# Reshaping a nanobody interface with a response regulator

Target, a response regulator from Pseudomonadota: MPDLLRGRTVLVVEDEYYLADDLRRGLEAAGAVVLGPAASLADGLRLIGDGRSPDLAVLDVNLRDVTVYELAEALMARGIPFVFATGYDAARIPERFEAVPKLLKPFEMGALTAALEALAARG

Starting nanobody: QLQLVESGGGLVQAGGSMRLSCAASGFSSFFWVGWHRQAPGKQRELVAKIVFGLTFADDSVKGRFTISRDNTKNTVYLQMNSLKVEDTAVYYCAALSIFDGMAWLYWGQGTQVTVSS

Modelled complex:
Amino acid sequence: MPDLLRGRTVLVVEDEYYLADDLRRGLEAAGAVVLGPAASLADGLRLIGDGRSPDLAVLDVNLRDVTVYELAEALMARGIPFVFATGYDAARIPERFEAVPKLLKPFEMGALTAALEALAARG
Amino acid sequence: QLQLVESGGGLVQAGGSMRLSCAASGFSSFFWVGWHRQAPGKQRELVAKIVFGLTFADDSVKGRFTISRDNTKNTVYLQMNSLKVEDTAVYYCAALSIFDGMAWLYWGQGTQVTVSS
């Protein structure tokens, strides 16, 4: 039986190596194709800049000393659904992203895949 | 407050049937609901789920287990037919909630299902 994430491309933007690898492995186990992981805002923007269009994305809000909001804006403009991963001490997320689901780190992989599946099913 | 309570588990002979219920309270909507199970010494595994009305079941239970939802009672069911000894496990209900923009996966306490030969 096909899963909602099977064959879908998920962009992952996360600058911490072990977390990025955990996200990649967990999403691949759910049947998704991972675009990235990208460790920086610039790499994330590059990955979608060649007309590539992921089906979904997971964006870490803080990428070292910058925020991911420029990439988030680009995904919204293209109609690509996404979730934020955020820490306890993350900066307040701007109101324009109020409707974007947010996962508080550390989160279980089941919560991430459930959130992405819900976005995928909504269309 | 958000809560999930499983019921309906127990002892059943192989080949029998059983229906599990998961009563949800405090949830304003269900986007993602599912049943998982965990046999002794094994990892918790997804059994079946509903995502915006679309239903899915794991290949190991496909054709034998059916997930359904009664929106008027805020209740999710797992109908288990043709039960096998290997279906013995604690069964957990899970539901995704998005509250104030934050997504959380909630779990019930679990209900034991024991299938005897």
């Amino acid at each position: 039986m096909p899963d909602l994430l099977r064959g879908r491309t998920v962009l992952v933007v996360e600058d911490e190596y072990y977390l990025a690898d955990d996200l990649r492995r967990g999403l691949e186990a759910a049947g998704a194709v991972v675009l990235g992981p990208a460790a920086s805002l610039a790499d994330g923007l590059r990955l979608i800049g060649d007309g590539r269009s992921p089906d979904l994305a997971v964006l870490d809000v803080n990428l070292r000393d910058v925020t991911v909001y420029e990439l988030a804006e680009a995904l919204m403009a293209r109609g690509i659904p996404f979730v934020f991963a955020t820490g306890y001490d993350a900066a307040r997320i701007p109101e324009r992203f109020e409707a974007v689901p947010k996962l508080l780190k550390p989160f279980e992989m089941g919560a991430l895949t459930a959130a992405l599946e819900a976005l995928a099913a909504r269309g | 407050q958000l809560q999930l309570v499983e019921s309906g588990g127990g002892l059943v002979q192989a080949g029998g049937s059983m229906r599990l219920s998961c009563a949800a309270s405090g949830f304003s909507s269900f986007f993602w609901v599912g049943w998982h199970r965990q046999a002794p010494g094994k990892q918790r595994e997804l059994v079946a789920k509903i995502v915006f009305g679309l239903t899915f079941a794991d290949d190991s239970v496909k054709g034998r287990f059916t997930i359904s939802r009664d929106n008027t009672k805020n209740t999710v069911y797992l109908q288990m037919n043709s039960l096998k000894v290997e279906d013995t496990a604690v069964y957990y209900c899970a539901a995704l909630s998005i509250f104030d923009g934050m997504a959380w996966l909630y779990w019930g306490q679990g209900t034991q299902v024991t299938v005897s030969s």

The site spanned a target helix from Gly110 to Arg122, the strand from Lys102 to Leu104, nearby loops and the N-terminus. The nanobody's CDR3 loop paired with the strand and lay against the alanine-rich helix, CDR1 met the same helix, and CDR2 bridged it to the N-terminus.

All structures and binding effects here were computed, not measured. Numbering is sequential along each chain, not by an antibody scheme, and residues belong to the binder unless assigned to the target.

## Trial 1: A103F, W104S

In CDR3, Ala103 made a backbone hydrogen bond with target Lys102, and Trp104 rested on target Leu104. The takeaway for this pair was that predicted binding deteriorated.

Phe103 kept the bond and reached target Pro101 and Ala115, but Ser104 made no lasting contact. Uncovering the target leucine probably cost more than the new ring gained.

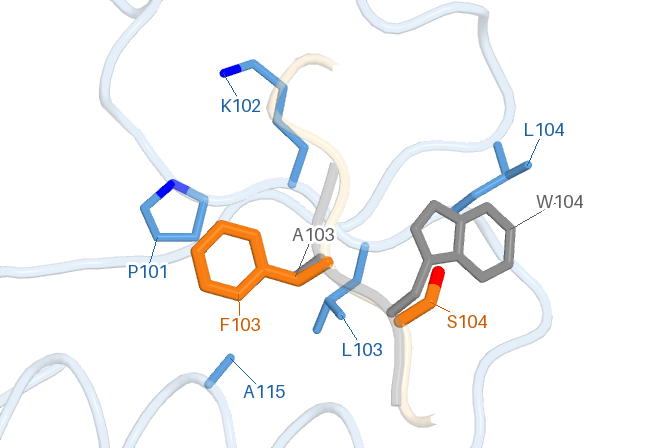
A103F and W104S near target Pro101, Leu104 and Ala115, with old side chains gray, new ones orange and target residues blue. Each close-up shows one of several predicted models, with close polar atoms joined by dashes; the text goes by what most predictions agree on, which may be fewer bonds.

## Trial 2: A103F, L105Y

Back on the starting design, A103F was paired with a substitution at Leu105, which touched target Gly110 and Ala111. Introduced together, they were a predicted improvement and gave the new working design.

Phe103 settled against target Val83, Pro101, Leu103 and Ala115, while Tyr105 added target Glu108 and Ala114 to the leucine's contacts. Both rings plausibly buried more nonpolar surface, though neither was tested alone.

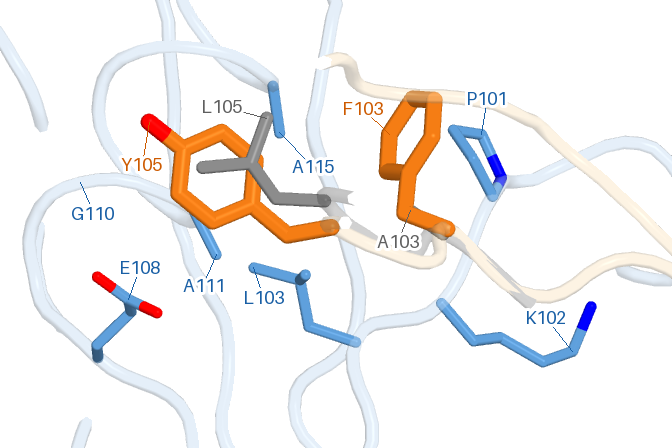
L105Y and A103F near target Pro101, Glu108 and Ala115.

## Trial 3: F52M, Y105R

Phe52 in CDR2 covered target Ala118, Ala121 and Arg122, and Tyr105 covered the helix's other end. Swapping in methionine and arginine left a far weaker predicted binder.

No reliable binding pose emerged. Small helix residues leave room for flat rings, which flexible chains may replace poorly.

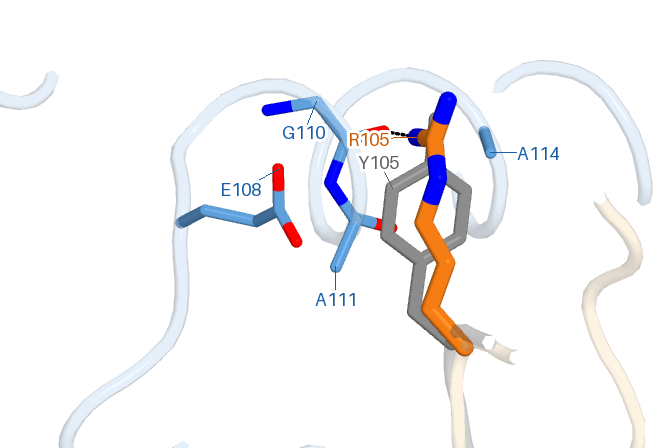
Y105R near target Glu108, Gly110 and Ala111.

## Trial 4: W32Q, V51Y, Y105F

Trp32 in CDR1 touched target Ala114 and hydrogen-bonded to target Glu117, Val51 met target Leu4 and Glu117, and Tyr105 lay at the helix start. Under these substitutions, the modelled interface became much weaker.

The nanobody could not be placed with confidence. Losing the indole or crowding position 51 could have mattered more than losing the tyrosine hydroxyl.

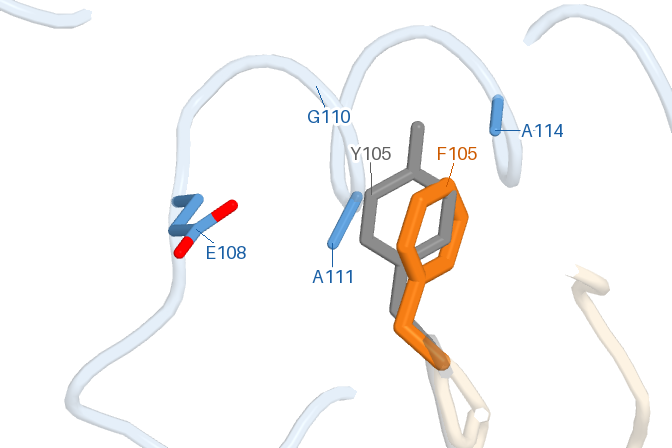
Y105F near target Glu108, Ala111 and Ala114.

## Trial 5: L96I, G101R, F103L, Y105V

Within CDR3, Leu96 touched target Ala114 and Ala115, Gly101 bonded to the backbone of target Lys102, and Phe103 and Tyr105 leaned on the helix. This variant's predicted affinity came out far behind the working design's.

Its pose was uncertain, perhaps because two rings had given way to smaller side chains.

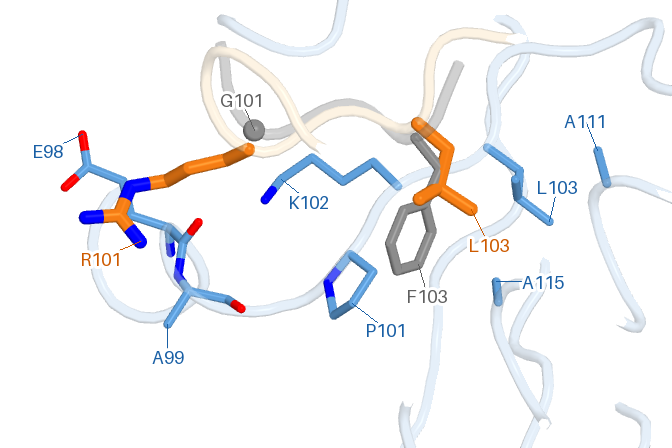
F103L and G101R near target Pro101, Lys102 and Ala115.

## Trial 6: F56V, Y105R

Phe56 in CDR2 lay against target Met1, Pro2 and Leu4, and Tyr105 against the helix start. The upshot of replacing both was a sharp fall in predicted binding.

No dependable complex resulted. Y105R had now appeared in two large losses, hinting that a positive charge near target Glu108 could not replace the ring.

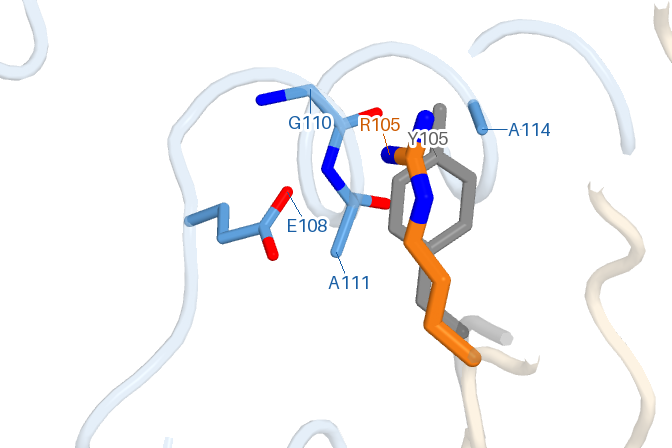
Y105R beside target Glu108 and Ala114.

## Trial 7: F56Y, D58N, L96M, I98E

Phe56 covered the target's N-terminus and Leu96 its helix, while Asp58 grazed target Met1 and Ile98 grazed target Pro101. In this binder, the four substitutions were a predicted setback.

Met96 gained target Ala111, but Tyr56 kept only target Pro2, and Asn58 and Glu98 made little or no contact. Lys49 lost its salt bridge to target Asp3, and Phe103 and Tyr105 each lost some packing. These scattered losses probably added up.

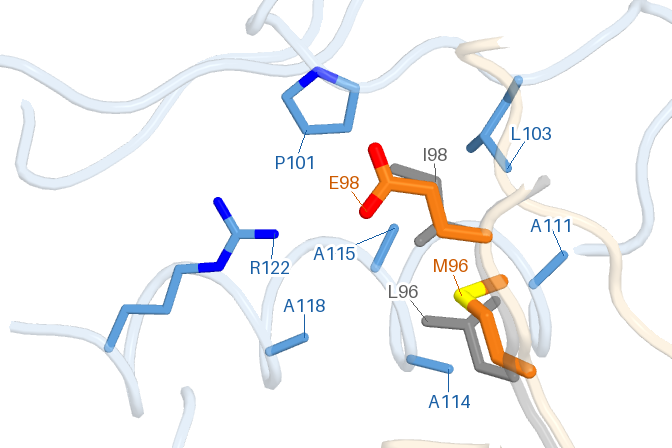
L96M and I98E near target Ala111, Ala115 and Arg122.

## Trial 8: D58L, L96V

Asp58 only brushed target Met1, whereas Leu96 sat on target Ala114 and Ala115. Putting in leucine and valine, respectively, was predicted to leave a much weaker binder.

There was no trustworthy pose to inspect. Valine may have been too short to reach the alanines, though D58L could also have contributed.

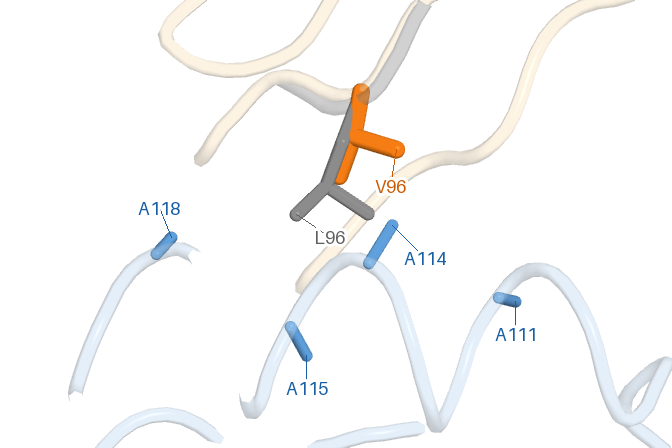
L96V near target Ala114 and Ala115.

## Trial 9: W32H, F52W, L96W, M102I

Trp32, Phe52 and Leu96 lined the target helix, and Met102 lay along target Lys102 to Leu104. With all four replaced, the computed interface became far weaker.

The binding geometry was unresolved. Tryptophan may have overfilled position 96, while histidine offered less surface at 32.

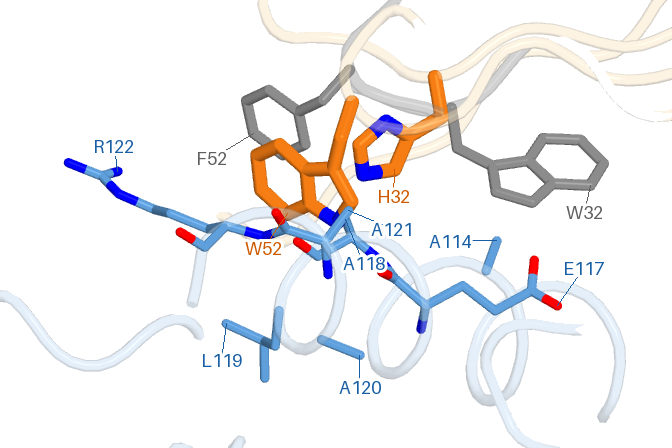
F52W and W32H laid onto the earlier design's pose, near target Glu117, Ala118 and Ala121.

## Trial 10: K49H, F56M, G101L, F103L

Lys49 formed salt bridges with target Asp3 and Glu117, Phe56 met the N-terminus, and Gly101 and Phe103 bonded to target Lys102. Set against the working design, this variant's expected affinity fell far behind.

No convincing pose was found. A mostly neutral histidine would probably forfeit the salt bridges, and leucine would fill less space at 103.

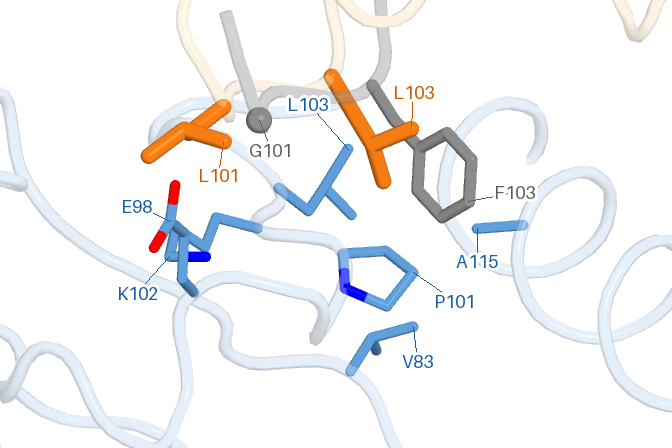
F103L and G101L near target Val83, Pro101 and Lys102.

## Trial 11: F30D, F56D, G101A

Phe30 in CDR1 had no lasting target contact, Phe56 touched target Met1, Pro2 and Leu4, and Gly101 paired with the strand. The takeaway here was that predicted binding improved, and all three substitutions entered the working design.

Ala101 kept the backbone bond and reached target Ala99. Asp56 lost target Leu4, Tyr105 lost target Ala114, and Asp30 stayed clear of the interface. The added methyl may have helped, but the contacts did not fully explain the gain.

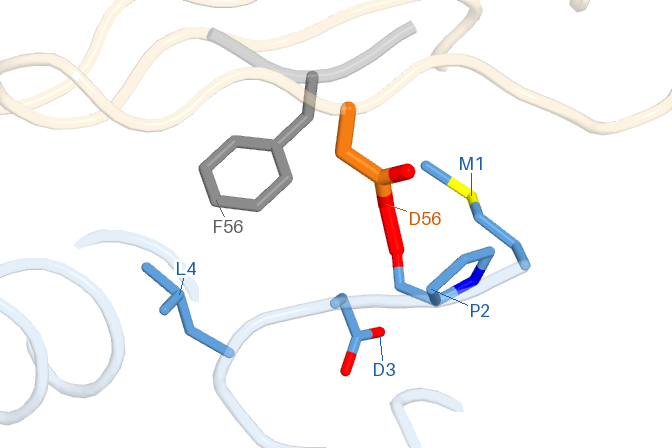
F56D near target Met1, Pro2, Asp3 and Leu4.

## Trial 12: W32L, D58Y, F103H

Trp32 held target Ala114 and Glu117, Asp58 skimmed target Met1, and Phe103 nestled among target Val83, Pro101, Ala115 and Leu119. Introduced together, the substitutions were a large predicted setback.

The pose was unreliable. Leucine cannot supply tryptophan's side-chain hydrogen bond, and histidine was probably too polar for that hydrophobic pocket.

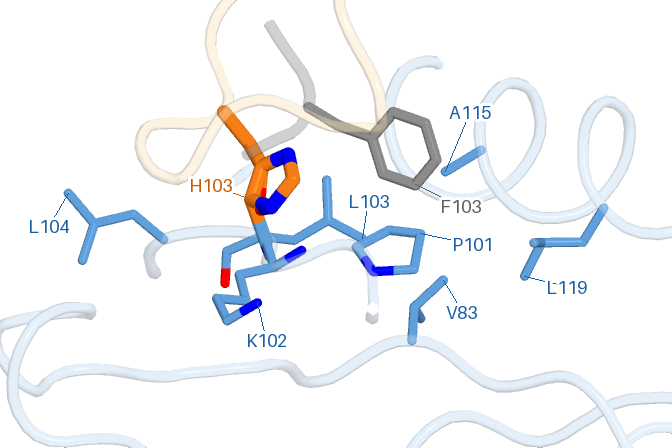
F103H near target Val83, Pro101 and Leu119.

## Trial 13: W32R, D56T, A101D, F103W

Trp32 bonded to target Glu117, Asp56 touched target Met1 and Pro2, Ala101 met target Ala99, and Phe103 occupied the pocket. Swapping all four left a far weaker binder by prediction.

No clear arrangement emerged. Tryptophan may have been too bulky for the pocket, and arginine a poor stand-in for the ring at 32.

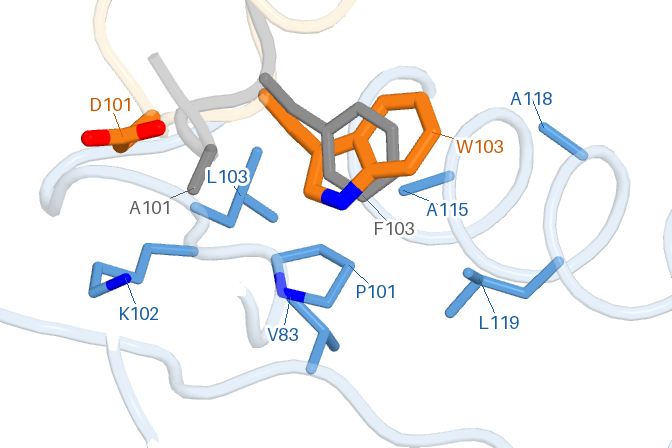
F103W and A101D laid onto the earlier design's pose, near target Val83, Pro101 and Lys102.

## Trial 14: F52R, I98L, A101G, M102I

Phe52 covered the helix end, Ile98 touched target Pro101, Ala101 touched target Ala99, and Met102 followed the strand. Under these substitutions, the modelled interface became stronger, and this became the working design.

Arg52 kept only target Ala121, which Val51 and Leu54 now also reached. Ile102 touched target Lys102 and Leu104, the restored Gly101 kept its backbone bond, and Leu98 made only glancing contact. Closer CDR2 packing or isoleucine's preference for strands might explain the gain, but no substitution was isolated.

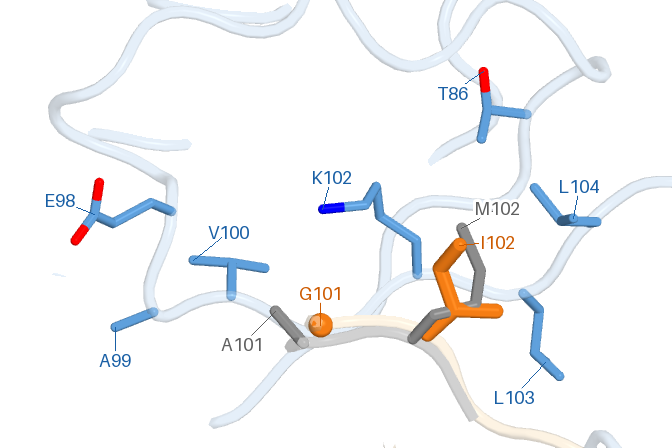
A101G and M102I near target Ala99, Lys102 and Leu104.

## Trial 15: L54D, L96I, Y105P

Leu54 in CDR2 bridged target Leu4 and Ala121, while Leu96 and Tyr105 lay on the helix. The variant's computed affinity came out far below the working design's.

Its placement was doubtful. Aspartate would bring charge to a nonpolar contact, and proline could distort CDR3.

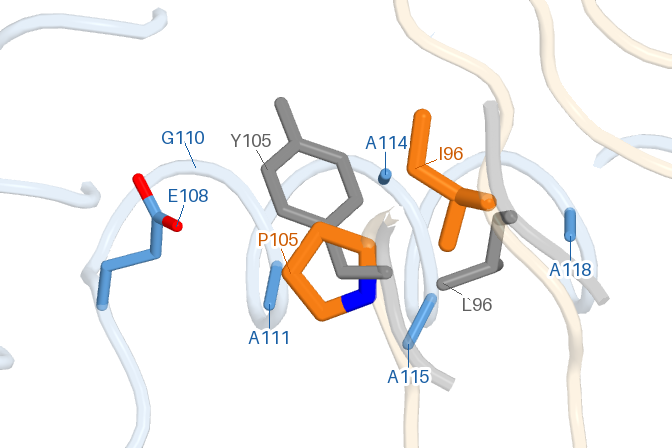
L96I and Y105P laid onto the earlier design's pose, near target Gly110, Ala114 and Ala115.

## Trial 16: I102T, F103R

Ile102 touched target Lys102 and Leu104, and Phe103 touched target Val83, Pro101 and Ala115. The upshot for this pair was that predicted binding deteriorated severely.

No firm pose resulted. Burying arginine in the pocket would probably be costly, and threonine offered the strand less nonpolar surface.

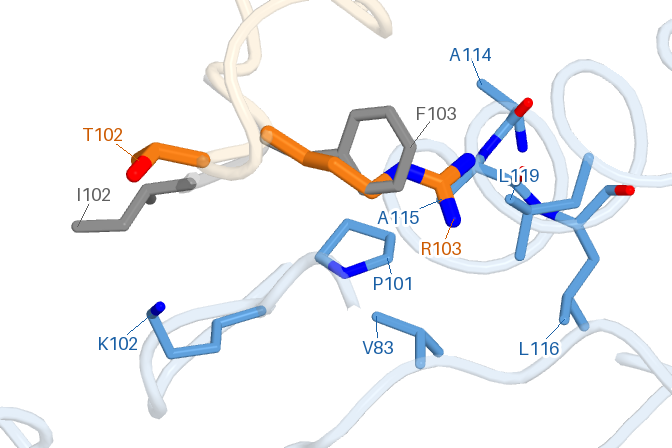
F103R and I102T laid onto the earlier design's pose, near target Val83, Pro101 and Ala115.

## Trial 17: W32S, L96T, F103Y, Y105V

Trp32, Leu96, Phe103 and Tyr105 all met the helix around target Ala114 and Ala115. Introduced into the working design, their replacements were a major predicted setback.

The complex was poorly defined. Three side chains shrank and the fourth gained a hydroxyl, plausibly eroding the hydrophobic core of the interface.

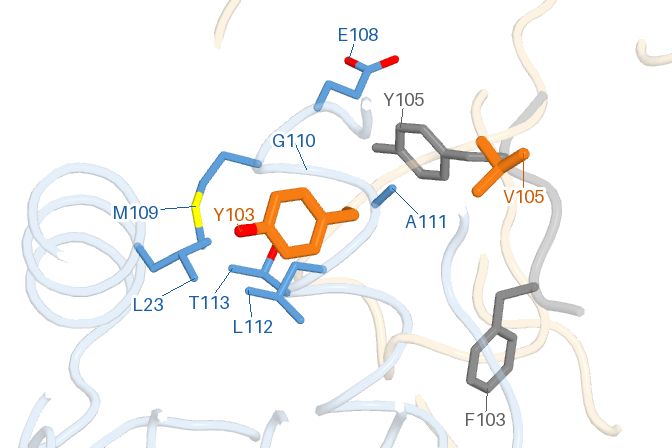
F103Y and Y105V laid onto the earlier design's pose, near target Glu108, Gly110 and Ala111.

## The resulting design

The best design came from trial 14 and carried F30D, F52R, F56D, I98L, M102I, A103F and L105Y. Its interface was confidently modelled, and its predicted binding was far better than the starting nanobody's.

Final sequence: QLQLVESGGGLVQAGGSMRLSCAASGFSSDFWVGWHRQAPGKQRELVAKIVRGLTDADDSVKGRFTISRDNTKNTVYLQMNSLKVEDTAVYYCAALSLFDGIFWYYWGQGTQVTVSS

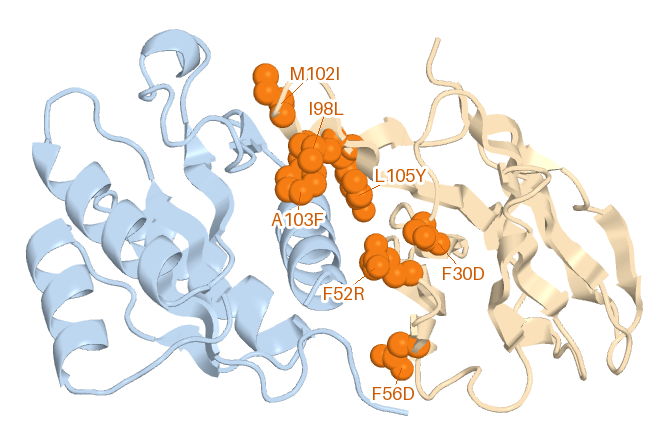
The final complex, with the target pale blue, the binder pale orange and side chains that differ from the start as orange spheres.

## What this target wants

The predictions favored a CDR3 that paired with target Lys102 through the backbone at 101 and 103, with glycine or alanine at 101. Around that pairing they favored hydrophobic cover: Phe103 in the pocket, Ile102 and Trp104 on target Leu104, and Leu96 and Tyr105 on the helix. Polar anchors came from Trp32 and Lys49 at target Glu117, and from framework Trp107 at target Glu108. In CDR2, nonpolar Val51 and Leu54 covered target Leu4 and Ala121, while 52 and 56 tolerated charge, although Asp56 sat near the like charge of target Asp3.

The predictions argued against replacing Trp32 or Leu96, shrinking Trp104, trading Phe103 for something smaller, bulkier or more polar, and removing the ring at 105. Because substitutions always came in groups, each of these preferences remains an inference.